Edits to a minibinder against the Ada DNA repair metal-binding domain-containing protein

The target is the Ada DNA repair metal-binding domain-containing protein, represented by this sequence: MLSKTYTLRDARNKPYESSTPGVLGGHRKTKIYGRLDCRGAAQAIARGGYVASRVFFADEPTAIAAGYRPCAVCMPEGYAAWKAVATRRSGRGTPSE

The starting minibinder has this sequence: PSERERRRLARRVMRKLRRYMRIITEFLNMLKAIGRPKYSIDIIVLEFILLLMKGKLAKLEQGASYAQIQEIEAKINSWFRYFLRMDDRVLNQ

This is the structural model for those sequences.
């Protein structure tokens, strides 16, 4: 029997093998995560060899812990929450887009 | 599902969500009081979860369909399971 696994990223941004596919996608260089069908992420990947940079997550808290930011376009609620947290961590500067 | 069933589900899910937010907030305040750099990421994640939960609570208070309430409950359960894994890791160090 062939064992089918999927490579995901854990909360420390380390790869691991899972029997369940990830439900979110991310890009290691931009540190942005979003829906698997995010148009902005697909366009960024298509511009150049981002295949080796494409990563996957099981859930949003894991992506946040791993240091990724929500995509503002496809995950606006998550992005607003992330931005609010950044602002609360003390006026170290106004969050940018 | 009837409007009565929808209202009953919404009230139950709102009570659960408020309870989860209280539990997470108390833990978050404990981590902040400890103030060690090793918990800085954990604090960020809990603050993020609490803001998402606050948004879902507002949606429930404004009125949500039965399907939306079920989706919200699934999300808050998943977020609380993440918190429980963090709680276990932190307290066993």
């Amino acid at each position: 029997m062939l064992s089918k696994t999927y490579t995901l990223r854990d909360a420390r941004n380390k790869p691991y093998e899972s029997s369940t596919p990830g439900v979110l996608g991310g890009h290691r260089k931009t540190k942005i995560y979003g829906r698997l069908d995010c148009r902005g992420a697909a366009q960024a990947i298509a511009r150049g060899g981002y295949v080796a940079s494409r990563v996957f997550f099981a859930d949003e808290p894991t992506a946040i812990a791993a240091g990724y930011r929500p995509c503002a376009v496809c995950m606006p609620e998550g992005y607003a929450a992330w931005k609010a947290v950044a602002t609360r961590r003390s006026g170290r500067g106004t969050p940018s887009e | 599902p009837s409007e009565r069933e929808r209202r009953r589900l919404a009230r139950r899910v709102m009570r659960k969500l408020r309870r989860y937010m209280r539990i997470i907030t108390e833990f978050l305040n404990m981590l902040k009081a400890i103030g060690r750099p090793k918990y800085s990421i954990d604090i960020i994640v809990l603050e993020f979860i609490l803001l998402l939960m606050k948004g879902k609570l507002a949606k429930l208070e404004q009125g949500a369909s039965y399907a939306q309430i079920q989706e919200i409950e699934a999300k808050i359960n998943s977020w609380f399971r993440y918190f429980l894994r963090m709680d276990d890791r932190v307290l066993n160090q």

Nothing here is measured; all structures and effects on binding are computed predictions.

The first mutant introduces I43W and F48T into helix 2 of the starting design, the initial parent. Binder Ile43 has no stable target contact, whereas Phe48 lies against target Glu60, Ile64, Gly78, Ala81 and Trp82. Predicted affinity falls sharply. No reliable complex emerges, plausibly because small, polar threonine cannot cover the surface the ring occupied, although Trp43 may contribute.

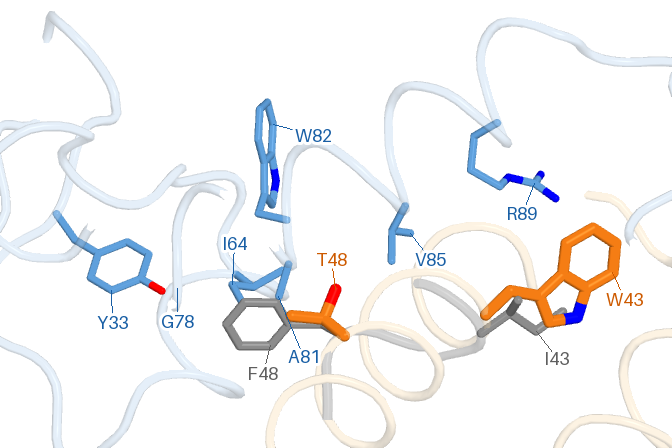
F48T and I43W near target Ile64, Ala81 and Trp82, with old side chains gray, new ones orange and target residues blue. Each close-up shows one of several predicted models, with close polar atoms joined by dashes; some don't hold up in repeat predictions, and the text doesn't count them.

The next mutant pairs I43V with I44L. Of these binder positions, only Ile44 touches the target, at Arg89. The calculation strongly disfavors the pair. Its binding position is uncertain, so contacts cannot explain why such conservative edits cost so much.

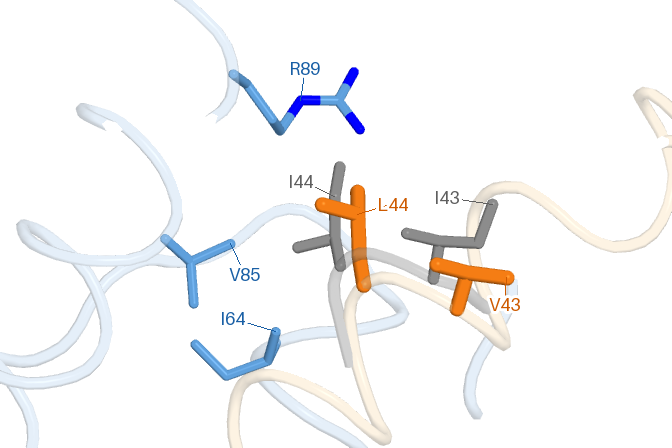
I44L and I43V beside target Ile64, Val85 and Arg89.

S40Q and V45M also alter helix 2, where Ser40 has no lasting partner and Val45 nestles among target Pro61, Ile64 and Ala65. This mutant comes out far behind in the prediction. It lacks a dependable placement; methionine may be too long for so close an approach to the target helix.

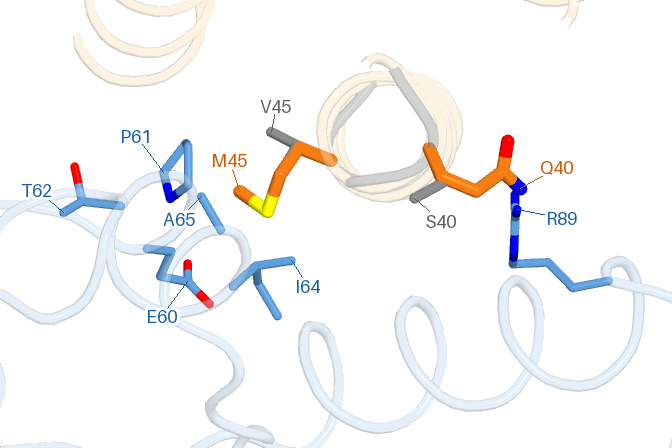
V45M and S40Q superimposed on the parent's pose, near target Pro61, Ile64 and Ala65.

A10R, at a helix 1 position without steady target contact, accompanies F48A, which replaces the ring lying against target Ile64 and Trp82. By the model, the mutant is much less likely to bind. No clear pose remains, and a methyl group would presumably leave most of the ring's space empty.

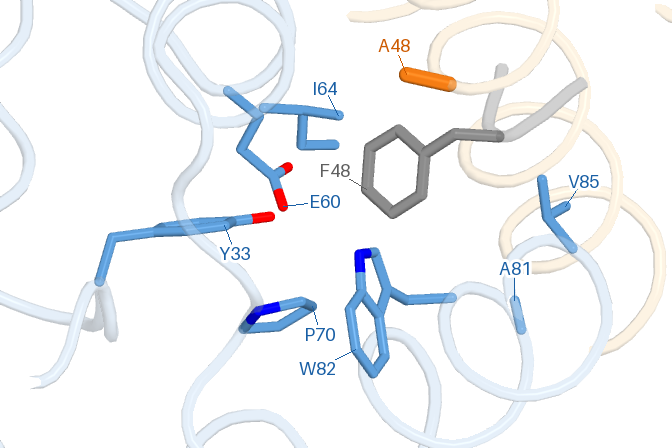
F48A facing target Glu60, Ile64, Ala81 and Trp82.

I41F and F48W enlarge two binder side chains, Ile41 on target Ala65 and Phe48 between two target helices. The predicted effect is strongly negative. The binder is not placed reliably, suggesting that one or both larger residues crowd the interface.

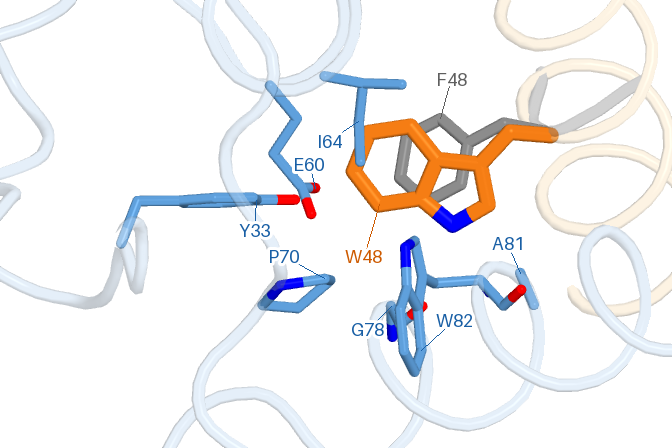
F48W overlaid on the parent's pose, among target Ile64, Gly78, Ala81 and Trp82.

I41K and F48I revisit those positions, putting a charge by target Ala65 and a branched side chain by Ile64 and Trp82. Predicted affinity falls. The geometry is uncertain, but lysine may suit the nonpolar alanine poorly, and isoleucine may only partly replace the ring.

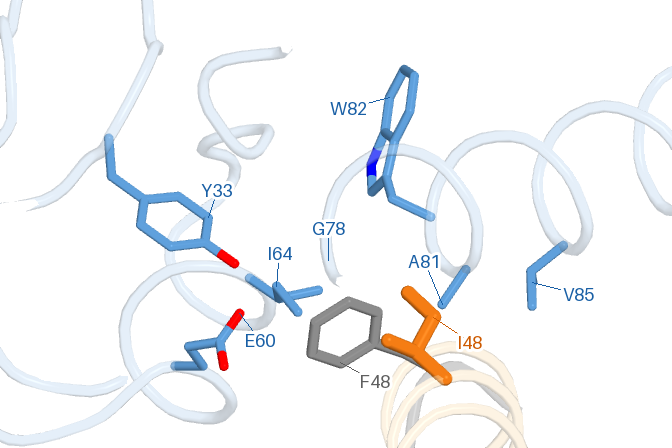
F48I with target Ile64, Ala81, Trp82 and Val85.

F48Y adds a hydroxyl to the same ring, while Y82I replaces a helix 3 tyrosine resting on target Pro61 and Thr62. The mutant is heavily disfavored by the calculation. Without a trustworthy complex, burial of the hydroxyl and loss of aromatic cover on the proline both remain possible causes.

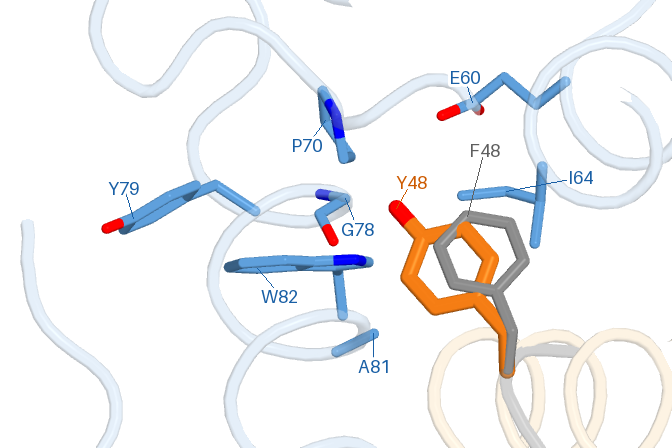
F48Y laid onto the parent's pose, near target Glu60, Ile64, Gly78 and Trp82.

V45Y and W79K change binder residues that converge on target Pro61 from helices 2 and 3; Val45 also meets Ile64 and Ala65. Binding becomes far less likely, by the model. No settled arrangement appears. Tyrosine probably overfills the valine site, and lysine lacks tryptophan's flat face for packing against proline.

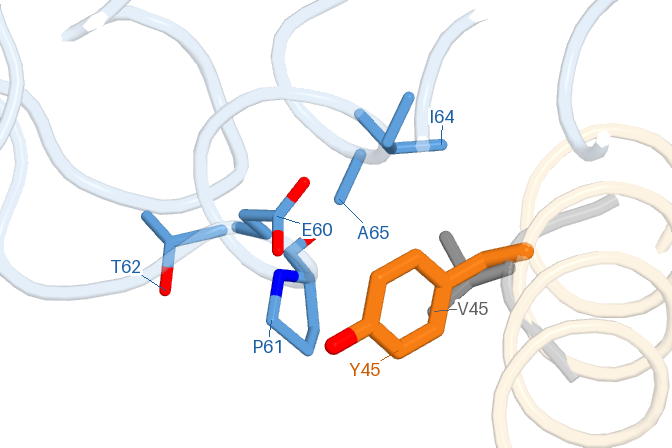
V45Y superimposed on the parent's pose, beside target Pro61, Ile64 and Ala65.

F48Y returns at the site bordered by target Ile64 and Trp82, now with S40W at a binder position lacking regular contact. This pair lands well behind the parent in the prediction. Its pose is unresolved. The similar result for both Tyr48 mutants suggests that the site tolerates a hydroxyl poorly, though neither isolates that edit.

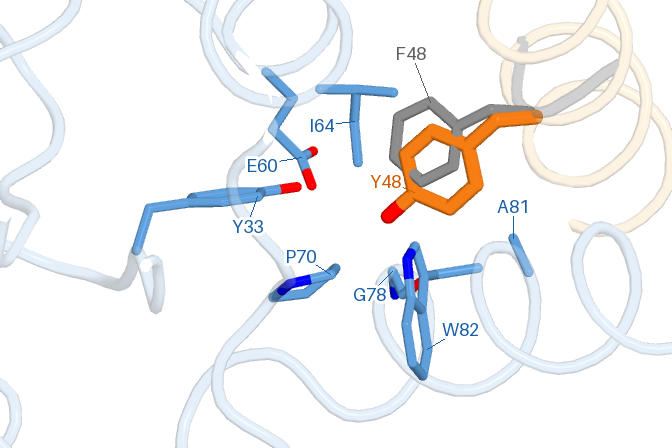
F48Y overlaid on the parent's pose, with target Tyr33, Ile64, Pro70 and Trp82.

E47Y replaces a helix 2 glutamate lying against target Val85, and R85K a helix 3 arginine that only grazes target Asp59. Predicted affinity drops steeply. The new contacts are indeterminate, but removing an acid near target Arg88 and Arg89 could sacrifice electrostatic attraction.

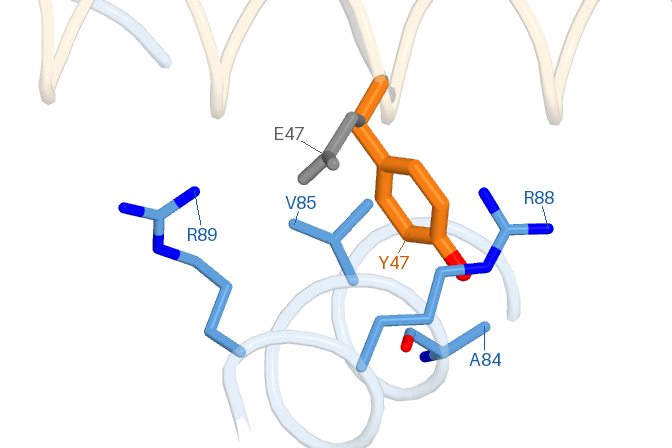
E47Y laid onto the parent's pose, near target Val85, Arg88 and Arg89.

I43M and L51F both lie in helix 2, where Ile43 has no stable partner and Leu51 touches target Ala81 and Arg88. The calculation weighs heavily against this mutant. It finds no convincing pose, perhaps because a rigid ring at binder position 51 holds the helices apart.

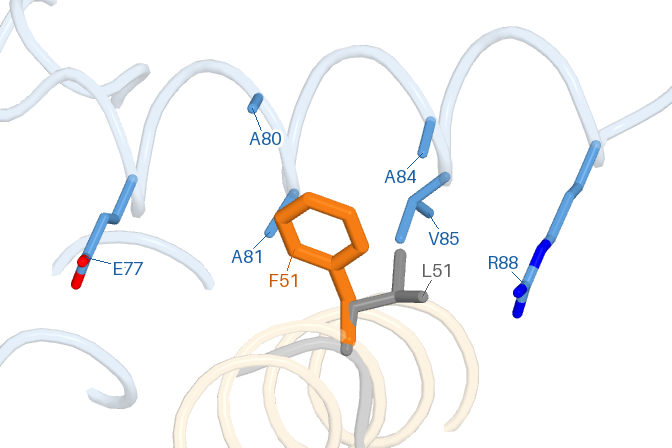
L51F superimposed on the parent's pose, beside target Ala81, Ala84 and Arg88.

I44D and K59Q alter the same helix, with the starting design as parent. Binder Ile44 leans on target Arg89, while Lys59 makes no steady contact. Predicted affinity rises greatly, and both edits pass into the new parent. Asp44 touches target Val85 and forms salt bridges with Arg89 and Arg92, whereas Gln59 remains unengaged. Elsewhere, binder Arg85 gains a salt bridge to target Asp59, and binder Glu47 loses its packing against target Val85. Matching an acid to the arginines is the likeliest explanation, although removing the lysine's charge may also help.

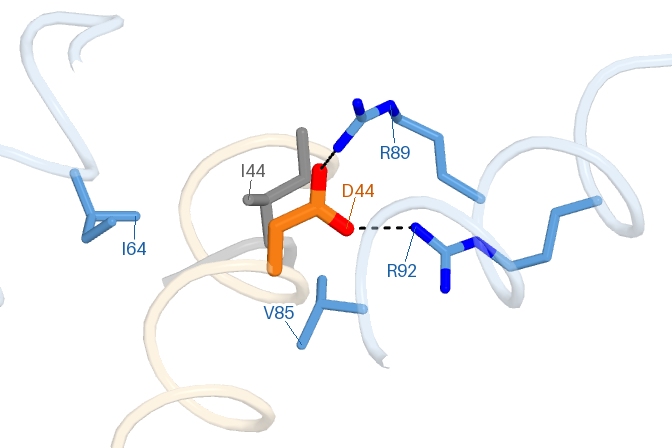
I44D with target Val85, Arg89 and Arg92.

On this parent, F48G removes the side chain against target Ile64 and Trp82, and Y82I replaces the ring over target Pro61 and Thr62. The predicted effect is large and negative. No reliable complex forms, consistent with lost aromatic packing and with glycine's tendency to destabilize helices.

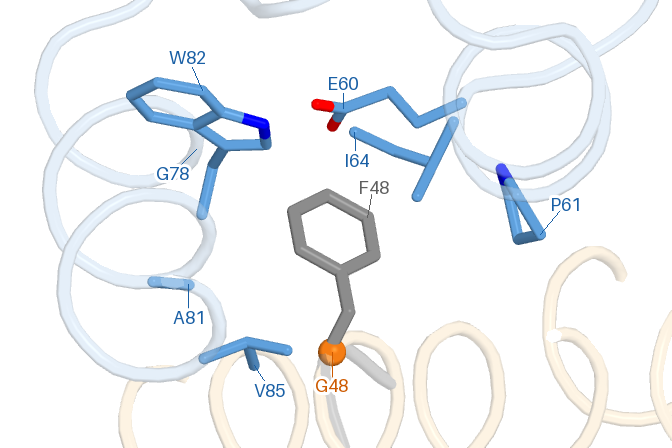
F48G overlaid on the parent's pose, facing target Ile64, Ala81 and Trp82.

D44M and F48I exchange the acid paired with target Arg89 and Arg92 and the ring between the target helices. The mutant comes out behind in the prediction. Met44 lies against target Val85 and Arg89 without the salt bridges. Ile48 retains target Ile64, Ala81 and Trp82 and reaches Val85, but loses Glu60 and Gly78. Binder Ser40 gains a backbone hydrogen bond to target Arg89, and binder Glu47 returns to Val85, apparently too little to offset the lost charge pairing and ring contacts.

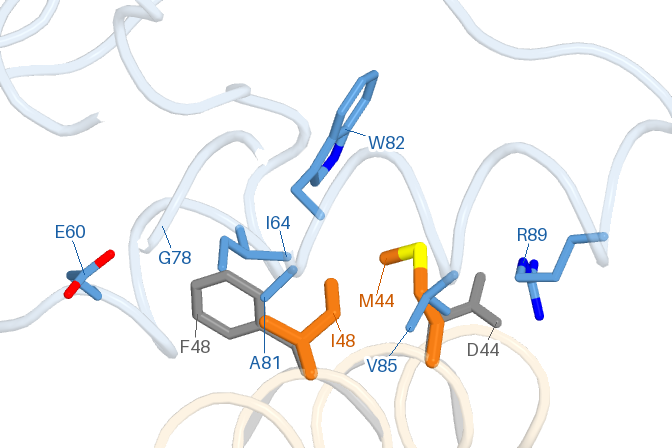
F48I and D44M with target Ile64, Trp82, Val85 and Arg89.

L52F enlarges a helix 2 residue touching target Ala81, and R85N replaces the binder arginine paired with Asp59 in a target loop. The model rates binding as much less likely. Placement is uncertain; phenylalanine may crowd the alanine, and neutral asparagine cannot preserve the salt bridge.

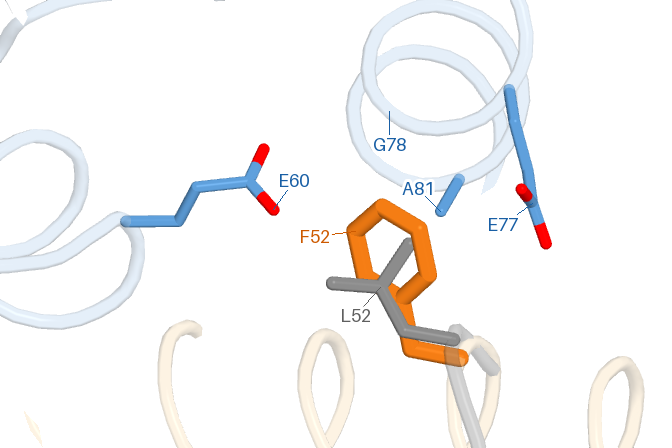
L52F near target Glu77, Gly78 and Ala81.

D44E and E47N edit two binder acids. In the parent, Asp44 pairs with target Arg89 and Arg92, and Glu47 with Arg88 and Arg92. The calculation strongly disfavors the combination. It yields no dependable pose, possibly because Asn47 forfeits a charge or the longer Glu44 misplaces its carboxylate.

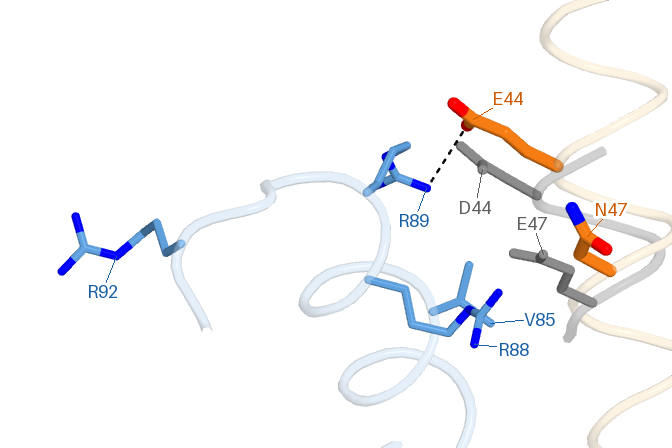
D44E and E47N beside target Arg88, Arg89 and Arg92.

I49L and L51I swap isomers in helix 2, where Ile49 meets target Pro61 and Leu51 meets target Ala81. This mutant comes out ahead in the prediction, and both edits are kept. Each new residue has the same partner as before, so the contacts do not explain the gain; a subtly better fit is possible.

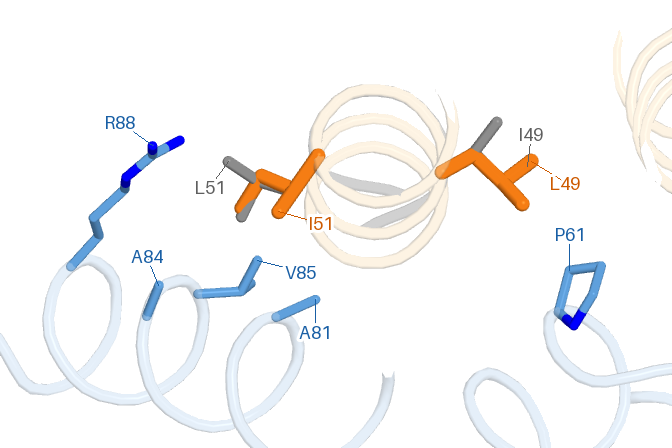
L51I and I49L with target Pro61, Ala81 and Arg88.

The best design overall carries I44D, I49L, L51I and K59Q, and is far ahead of the starting design in the prediction, with a confidently modelled interface. Its sequence is: PSERERRRLARRVMRKLRRYMRIITEFLNMLKAIGRPKYSIDIDVLEFLLILMKGKLAQLEQGASYAQIQEIEAKINSWFRYFLRMDDRVLNQ

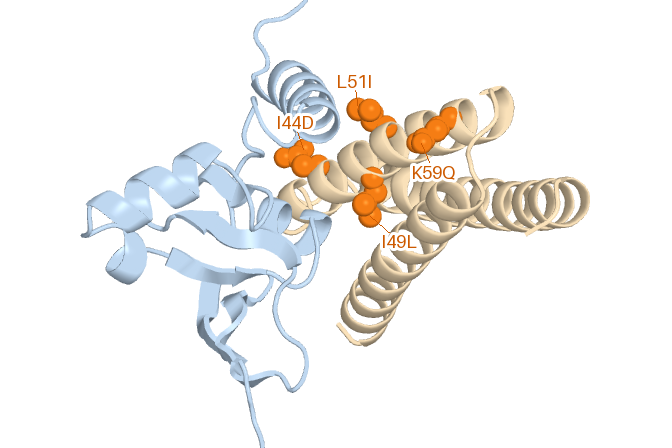
The final complex, with the target pale blue, the binder pale orange and side chains that differ from the start as orange spheres.

The predictions favor a closely fitted nonpolar center carried mainly by binder helix 2. Phe48 spans target Glu60, Ile64, Gly78, Ala81 and Trp82. Around it, aliphatic side chains appear to suit the target's small residues: binder Ile41 on Ala65, Val45 on Pro61, Ile64 and Ala65, Leu49 on Pro61, and Ile51 and Leu52 on Ala81. From helix 3, the aromatic Trp79 and Tyr82 cover target Pro61, with Tyr82 also reaching Thr62.

At the edges, the predictions favor complementary charge. In the final model, binder Asp44 and Glu47 pair with target Arg89 and Arg88, respectively, while binder Lys56 and Arg85 pair with target Glu77 and Asp59. The calculations argue against replacing Phe48, adding bulk at binder positions 41, 45, 51 or 52, removing the helix 3 rings, or neutralizing positions 44, 47 or 85. Because every mutant combines two edits, these preferences at single positions remain inferences.